The binder covers a mostly helical surface on a DUF937 domain-containing protein from Microvirga. At the center lies a helix displaying alanines, a tyrosine and an arginine, followed by a short glycine-containing turn. Charged and polar side chains line the rim.

Target sequence: MYGPSASSIDPSSPIAVAVGALLTSRGGKEHGEGLRQLLDRFIHCGHGAIAQSWVGLGDNQPVTPNHLEEALGPATIYALARQSGLPSQELLTELSRHLPGIVDKLTPLGQVPDAHKTHQPPEP

The starting design is an antibody Fv: VH: QVQLQQWGAGLLKPSETLSLTCAVYGVSDNEYSWYWIRQPPGKGLEWIGEITNSRRTNYNPSLKSRVTISVDTSKNQFSLKLSSVTAADTAVYYCARLEFEEEGNEIVMKEIWGQGTMVTVSS VL: DIQMTQSPSSLSASVGDRVTITCRASQSISKYLNWYQQKPGKAPKLLIYAASKLQSGVPSRFSGSGSGTDFTLTISSLQPEDFATYYCQQISELLPTFGQGTKLEIK

Folding the sequences together gives this model.
């Protein structure tokens, strides 16, 4: 039987591609840095409590497509839509369904993994 | 300065294969997709297709059976092939690259276009 | 496919005029609409993305508005270099589609 409650996401599926792209920093190398950037975007747009609940050990707060649109911005959404093959509206819906649980799984100790081992910041 | 330069044969006979190449000059550390767009003389723009940095291709359904877009990553180039051309394929063909850059606290979209190649399919 | 209909197909205006060009989508595209300027013999140039966000390096006299199905490009005080053809483009779906264009000519 099919089931919308399947416990795993096919890694080649459009939503898996989109989440992978979203959680990878610009330049495509490190998942922890991308996750921190995602959380910072939610904090910056005023929805930090929602995203921080996904990292915390308590219940995850839901996120709406509109919250995602505000946090990510239209350029990011367009890029993810092209990379995943999902139209933008469907992408936002699928992210709203899956992103809280994925972030929760990536933060099993209630903390963002340490990802500040970036190569070298630009010199001023 | 990021710039695109495109080249390929501009005069074809019916049934031949159109083949164009587009290269990026300059350094960019942005995520990107590569497009082809065409414009028949005196008419509007028609999107042909794209290839993403993950190598997903998306093609205009009206052209899908005849179109191939591919990338040579070692040369930072991509190409368009359009098979079985007819006079209806006469157009200026543009390559374009989609870039994303940080400006302040947001990611902004930028497009960079090639100079265009006029392709004429004779009768 | 989402059809994009521009209005008018051409217009004449004088330097200094306020110009408004409209674009209508056959179904909702939210705010996923771009505006381009194209001069003869040149590639299109992106002016506005996401309906209202001004591209870097584009003069502030250009502005965009709208969401859903109805969108507007406004030039607040027309300059000589603004005479061109303008295209809208939806990017809401995987097949981006363009409007037929609006040719802006000097009166």
């Amino acid at each position: 039987m099919y089931g919308p409650s399947a416990s795993s996401i096919d890694p080649s599926s459009p939503i898996a591609v989109a989440v992978g792209a979203l959680l990878t920093s610009r330049g495509g190398k490190e998942h922890g840095e991308g996750l921190r950037q995602l959380l910072d975007r939610f904090i910056h747009c005023g929805h930090g409590a929602i995203a921080q609940s996904w990292v915390g050990l308590g219940d995850n707060q839901p996120v709406t497509p509109n919250h995602l649109e505000e946090a990510l911005g239209p350029a990011t959404i367009y890029a993810l839509a092209r990379q995943s093959g999902l139209p933008s509206q469907e992408l936002l819906t699928e992210l709203s369904r899956h992103l809280p649980g994925i972030v929760d799984k990536l933060t099993p100790l209630g903390q963002v993994p340490d990802a500040h081992k970036t190569h070298q910041p630009p010199e001023p | 300065q990021v710039q695109l330069q495109q080249w390929g044969a501009g005069l074809l006979k019916p049934s031949e294969t159109l083949s164009l190449t587009c290269a990026v000059y300059g350094v960019s550390d942005n995520e990107y997709s590569w497009y082809w767009i065409r414009q028949p003389p005196g008419k509007g723009l028609e999107w042909i297709g794209e290839i993403t940095n993950s190598r997903r291709t998306n093609y205009n359904p009206s052209l899908k059976s005849r179109v191939t877009i591919s990338v040579d990553t070692s040369k930072n180039q991509f190409s368009l092939k359009l098979s079985s051309v007819t006079a209806a394929d006469t157009a200026v063909y543009y390559c374009a690259r989609l870039e994303f850059e940080e400006e302040g606290n947001e990611i902004v979209m930028k497009e960079i276009w090639g100079q265009g190649t006029m392709v004429t399919v004779s009768s | 496919d989402i059809q994009m209909t521009q209005s008018p197909s051409s217009l004449s205006a004088s330097v200094g005029d306020r110009v408004t060009i409209t674009c209508r989508a056959s179904q909702s595209i939210s705010k996923y609409l771009n505006w381009y300027q194209q001069k003869p013999g040149k590639a299109p140039k992106l002016l506005i993305y996401a309906a209202s966000k001004l591209q870097s390096g584009v003069p502030s006299r250009f502005s965009g508005s709208g969401s859903g199905t109805d969108f507007t490009l406004t030039i607040s005080s027309l300059q000589p270099e603004d005479f061109a053809t303008y295209y809208c483009q939806q990017i809401s779906e995987l097949l981006p589609t363009f409007g037929q264009g609006t040719k802006l000519e000097i009166k």

HC and LC mark the binder's heavy and light chains, and numbering runs sequentially along each chain rather than following an antibody scheme. All the structures here are computer models, and the effects on binding are predicted from them, not measured.

In the starting model, CDR-H3 lies against target Ala75, Tyr78 and Ala79, while HC Glu50 and the CDR-L3 backbone hold target Arg82. Each candidate is made from the baseline, the best design so far, and compared with it.

## HC E101W

What happens when a CDR-H3 glutamate becomes tryptophan? HC E101W underperforms in silico and is dropped. HC Glu101 only grazes target Arg26, although its negative charge may complement that arginine at a distance. Tryptophan removes the charge and adds a bulky ring. Either could matter, but the candidate cannot be placed reliably on the target, so the cause stays open.

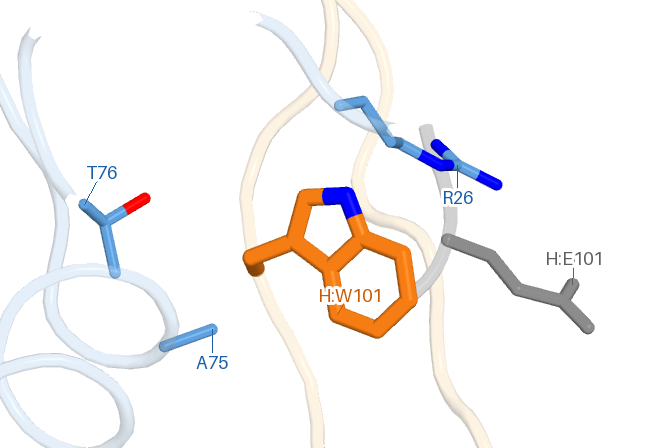
HC E101W is overlaid on the baseline pose near target Arg26, Ala75 and Thr76, with the old side chain in gray, the new one in orange and target residues in blue. Only one of the repeated predictions is pictured each time, with dashes for its possible hydrogen bonds; the text follows the consensus of the predictions, so the two can differ.

## LC S30H

Does histidine in place of a CDR-L1 serine change anything? LC S30H comes out about level with the baseline, so serine stays. LC Ser30 sits at the rim, just brushing target Glu69 and Gln89. The larger histidine rests against Gln89, and elsewhere HC Thr52 meets target Gln83. These additions bring no clear predicted benefit, perhaps because contact with exposed polar side chains buries little nonpolar surface.

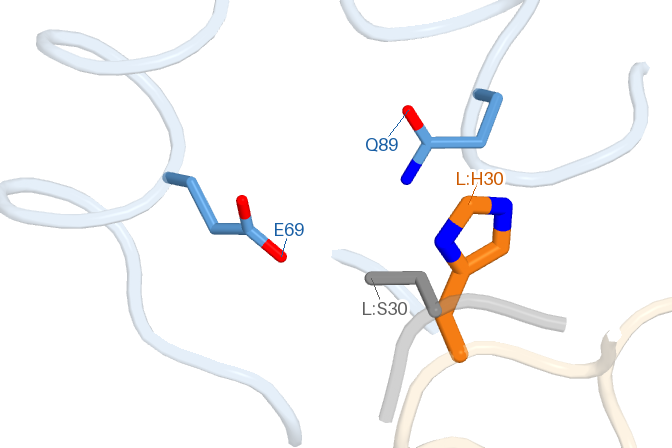
LC S30H is shown beside target Glu69 and Gln89.

## HC L98F and LC L94Y

How do aromatic rings fare in place of two leucines? The candidate combining HC L98F and LC L94Y underperforms in silico, and neither mutation is kept. In the baseline, HC Leu98 of CDR-H3 lies against target Tyr78. LC Leu94 of CDR-L3 covers target Gly85 and hydrogen bonds to target Arg82 through its backbone. Larger, more rigid side chains may crowd these sites, but there is no dependable model of the new complex, and this pairing cannot separate their effects.

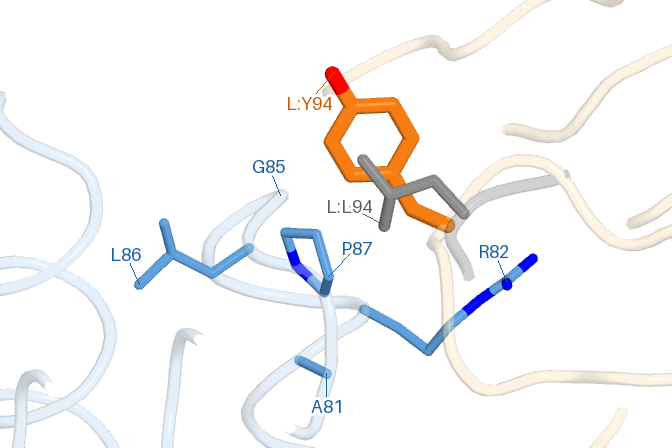
LC L94Y is shown with target Ala81, Arg82, Gly85, Leu86 and Pro87.

## HC N105Q

What does a longer amide side chain do in CDR-H3? HC N105Q makes essentially no difference in silico, and the baseline stands. HC Asn105 both touches target His44 and hydrogen bonds to it. Glutamine, one methylene longer, stays in contact but loses the bond, while HC Thr52 picks up contact with target Arg82. The changes may offset each other, or this peripheral hydrogen bond may be worth little because water can replace it.

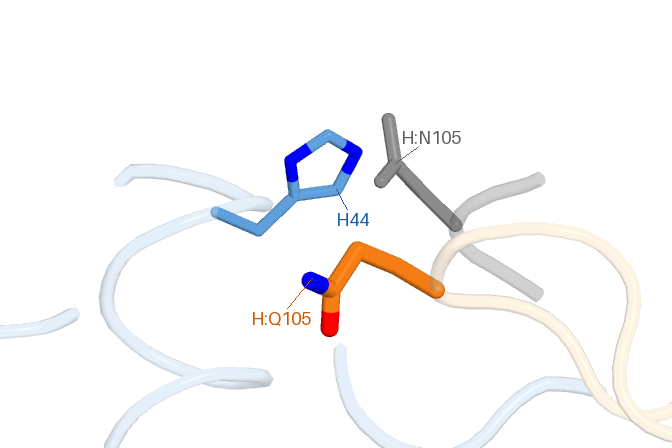
HC N105Q is shown next to target His44.

## HC I107P

Can proline stand in for an isoleucine in the same loop? With HC I107P, the design underperforms in silico, so isoleucine remains. HC Ile107 leans on target Arg41 and Ala75, and its branched hydrocarbon suits both an arginine's aliphatic stem and an alanine's methyl group. Proline has less reach, restricts the backbone and lacks an amide hydrogen. Lost packing or a distorted loop is plausible, though the candidate's placement is too uncertain to tell.

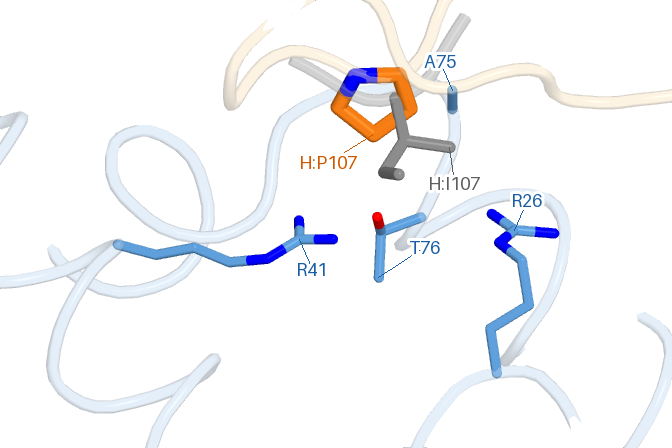
HC I107P is shown among target Arg26, Arg41, Ala75 and Thr76.

## LC Y32P

How does CDR-L1 respond when its tyrosine becomes proline? LC Y32P underperforms by a wide margin in silico and is discarded. LC Tyr32 makes use of both parts of its side chain, hydrogen bonding to target Glu69 while nestling against target Ile77 and Ser88. Proline offers neither a hydroxyl nor a broad aromatic face, and it may also bend the loop. No trustworthy pose emerges, so this explanation is inferred from what the tyrosine does.

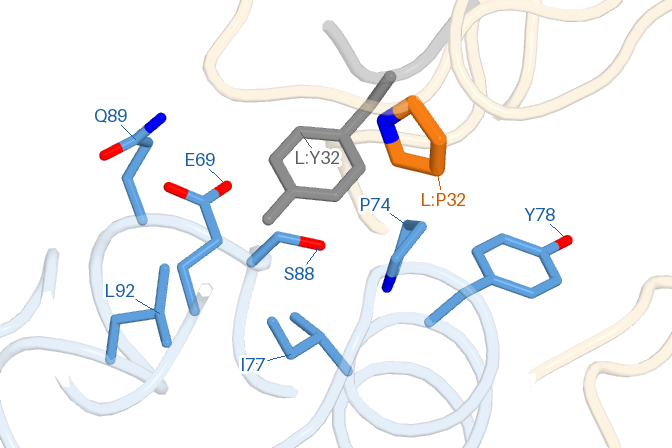
LC Y32P is overlaid on the baseline pose, with nearby target residues including Glu69, Pro74, Ile77 and Ser88.

## HC N30E and HC F100W

What comes of adding a charge to CDR-H1 and a larger ring to CDR-H3? Together, HC N30E and HC F100W underperform in silico, leaving the baseline unchanged. HC Asn30 hydrogen bonds to target Arg26, and HC Phe100 lies across target Ala75, Tyr78 and Ala79. Glutamate could in principle pair with the arginine, while tryptophan might be too large for the patch that phenylalanine covers. With no reliable structure and both mutations made at once, neither can be singled out.

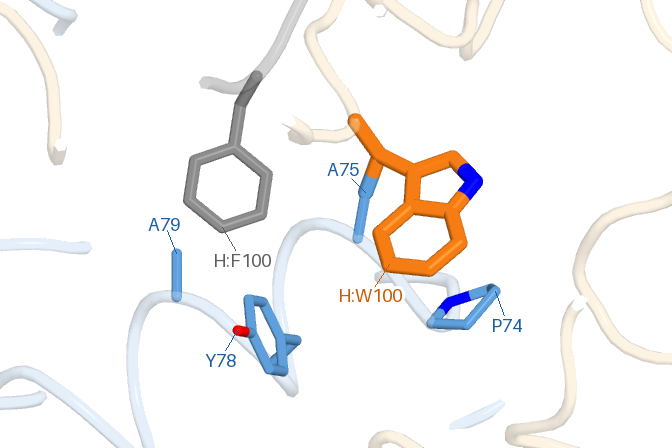
HC F100W is shown against target Pro74, Ala75, Tyr78 and Ala79.

## HC S33T and HC V108I

Does it matter if two side chains each grow by one carbon? The candidate with HC S33T and HC V108I outperforms in silico and becomes the baseline. In CDR-H1, HC Ser33 has no consistent contact with the target, whereas threonine just reaches target Arg82. In CDR-H3, HC position 108 only skims target Ala75 with either side chain.

More happens among their neighbors. HC Thr52 now meets target Arg82, HC Met109 reaches target Ala75, and HC Arg56 trades its hydrogen bond to the backbone of target Gln83 for packing against that residue. The added bulk may help by settling the surrounding loops, though the credit belongs to the pair.

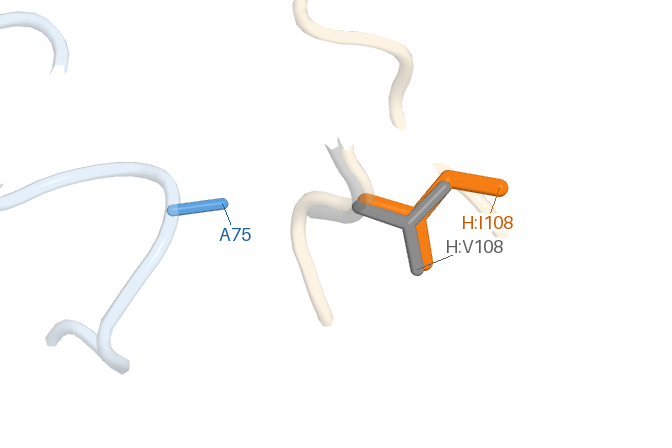
HC V108I is shown near target Ala75.

## LC E93D

What if an acidic side chain in CDR-L3 is shortened? LC E93D outperforms the baseline in silico and is carried forward. Glutamate and aspartate bear the same charge, and both hydrogen bond to target Arg82 through the backbone. Elsewhere, HC Asn58 loses a hydrogen bond to the backbone of that arginine. The contacts do not explain the improvement.

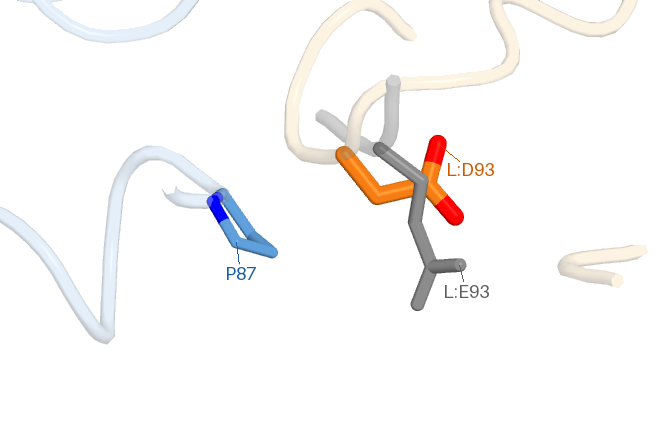
LC E93D is shown beside target Pro87.

## LC L94Y

How does LC L94Y do alone, on the updated baseline? It underperforms in silico, and leucine is retained. Here LC Leu94 fits against target Gly85 and Pro87, with its backbone bonded to target Arg82. Tyrosine keeps the Pro87 contact and extends to hydrogen bond with target Glu90, but gives up Gly85 and the bond to Arg82.

The binder also shifts on the target. New contacts form, including a hydrogen bond from HC Thr33 to the target Arg82 backbone, while HC Glu31 loses its hydrogen bond to target Gln83 and HC Arg56 stops packing there. Accommodating the ring appears to cost more than the new contacts return.

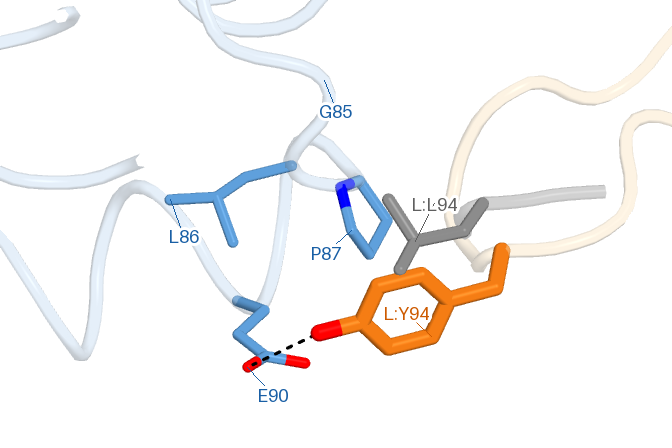
LC L94Y is shown with target Gly85, Leu86, Pro87 and Glu90, with the baseline binder overlaid on the new pose.

## LC L94F

Does the same ring behave differently without its hydroxyl? LC L94F also underperforms in silico and is set aside. Phenylalanine makes only glancing contact with target Pro87, losing the leucine's fit against target Gly85 and its backbone bond to target Arg82. Packing also disappears between HC Arg56 and target Gln83, and between HC Asn105 and target His44. Since both aromatic residues fall short, the likely problem is the size and flat shape of the ring against this turn.

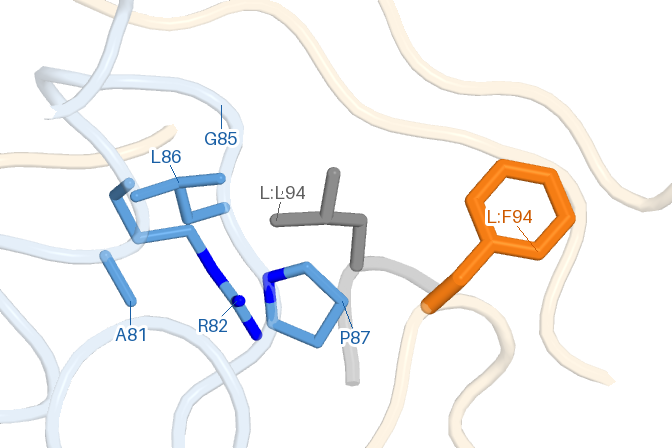
LC L94F is shown alongside target Ala81, Arg82, Gly85, Leu86 and Pro87.

## LC S30G

What happens when the serine side chain at LC position 30 is removed? LC S30G roughly ties with the baseline in silico and is not adopted. In the current baseline, LC Ser30 hydrogen bonds to target Glu69. Glycine loses that bond and only brushes target Gln89. With histidine and glycine each performing much like serine, this rim position seems to contribute little to predicted binding.

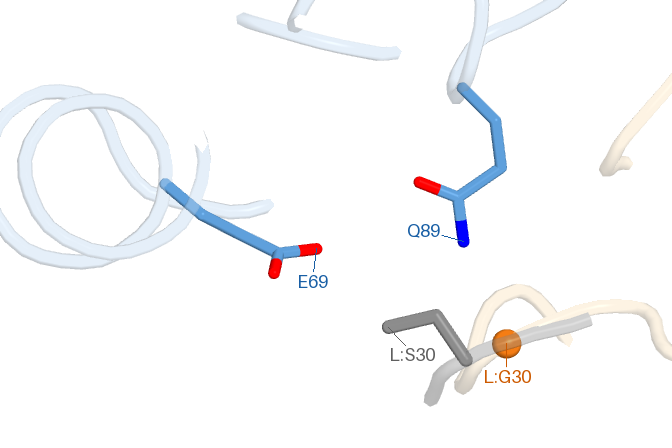
LC S30G is shown near target Glu69 and Gln89.

## HC S54N

How does asparagine compare with serine in CDR-H2? HC S54N outperforms in silico, giving a new baseline. HC Ser54 scarcely reaches target Gln83, but asparagine rests against it and hydrogen bonds to its backbone. Gln83 lies near the end of the central helix, where backbone carbonyls often lack partners, so a longer hydrogen bond donor probably suits the site.

HC Thr52 also gains contact with target Gln83, while HC Glu31 gives up its hydrogen bond there and forms a salt bridge with target Arg26. That rearrangement may supply part of the gain.

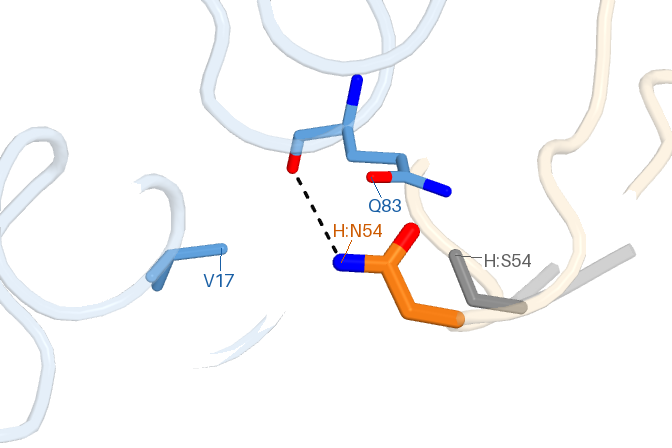
HC S54N is shown with target Val17 and Gln83.

## LC I91P and LC D93A

What do proline and alanine do together in CDR-L3? The combination of LC I91P and LC D93A underperforms in silico, so the baseline holds. LC Pro91 preserves the isoleucine's contact with target Tyr78, and both it and LC Ser92 gain backbone hydrogen bonds to target Arg82. LC Ala93 loses the aspartate's backbone bond to that arginine and instead touches target Ala81 and Gly85.

Across the interface, HC Glu50 stops packing against target Arg82, HC Asn58 loses the bond to its backbone that the baseline had regained, and HC Glu31 leaves its salt bridge with target Arg26 for target Gln83. The light chain's new contacts may come at the heavy chain's expense, but neither mutation is tested alone.

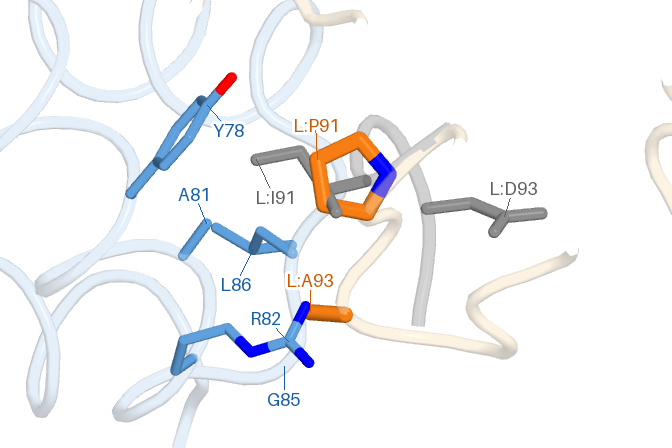
LC I91P and LC D93A are shown with target Tyr78, Ala81, Arg82, Gly85 and Leu86, with the baseline binder overlaid on the new pose.

## What the predictions favor

The best design carries HC S33T, HC S54N, HC V108I and LC E93D. It far outperforms the starting design in silico, and its interface is modelled with moderate confidence.

Final sequence: VH: QVQLQQWGAGLLKPSETLSLTCAVYGVSDNEYTWYWIRQPPGKGLEWIGEITNNRRTNYNPSLKSRVTISVDTSKNQFSLKLSSVTAADTAVYYCARLEFEEEGNEIIMKEIWGQGTMVTVSS VL: DIQMTQSPSSLSASVGDRVTITCRASQSISKYLNWYQQKPGKAPKLLIYAASKLQSGVPSRFSGSGSGTDFTLTISSLQPEDFATYYCQQISDLLPTFGQGTKLEIK

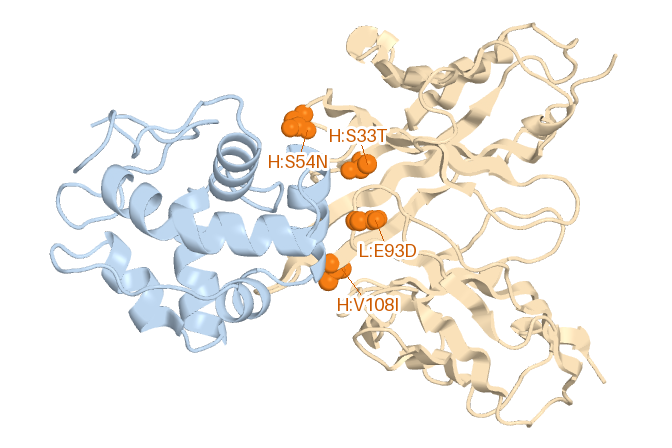
The whole final complex is shown with the target in pale blue, the binder in pale orange and the side chains that differ from the start as orange spheres.

The predictions favor a nonpolar cover over target Ala75, Tyr78 and Ala79, supplied by HC Leu98, Phe100, Ile107 and Met109 together with LC Ile91. Beside it, LC Tyr32 provides a ring for packing and a hydroxyl for target Glu69.

The end of the central helix calls for polar partners. Target Arg82 takes a negative charge from HC Glu50 and backbone hydrogen bonds from LC Asp93 and Leu94. Target Gln83 pairs with the amides of HC Asn53 and Asn54, while acidic HC Glu31 meets target Arg26.

Around these anchors, the models prefer modest changes: asparagine at HC 54, aspartate at LC 93, and threonine at HC 33 combined with isoleucine at HC 108. They are largely indifferent to the mutations tried at LC 30 and HC 105. They disfavor the paired mutations that enlarge HC Leu98 or Phe100, as well as LC I91P with D93A. The clearest things to avoid are aromatic rings at LC 94, tryptophan at HC 101, and proline in place of HC Ile107 or, above all, LC Tyr32.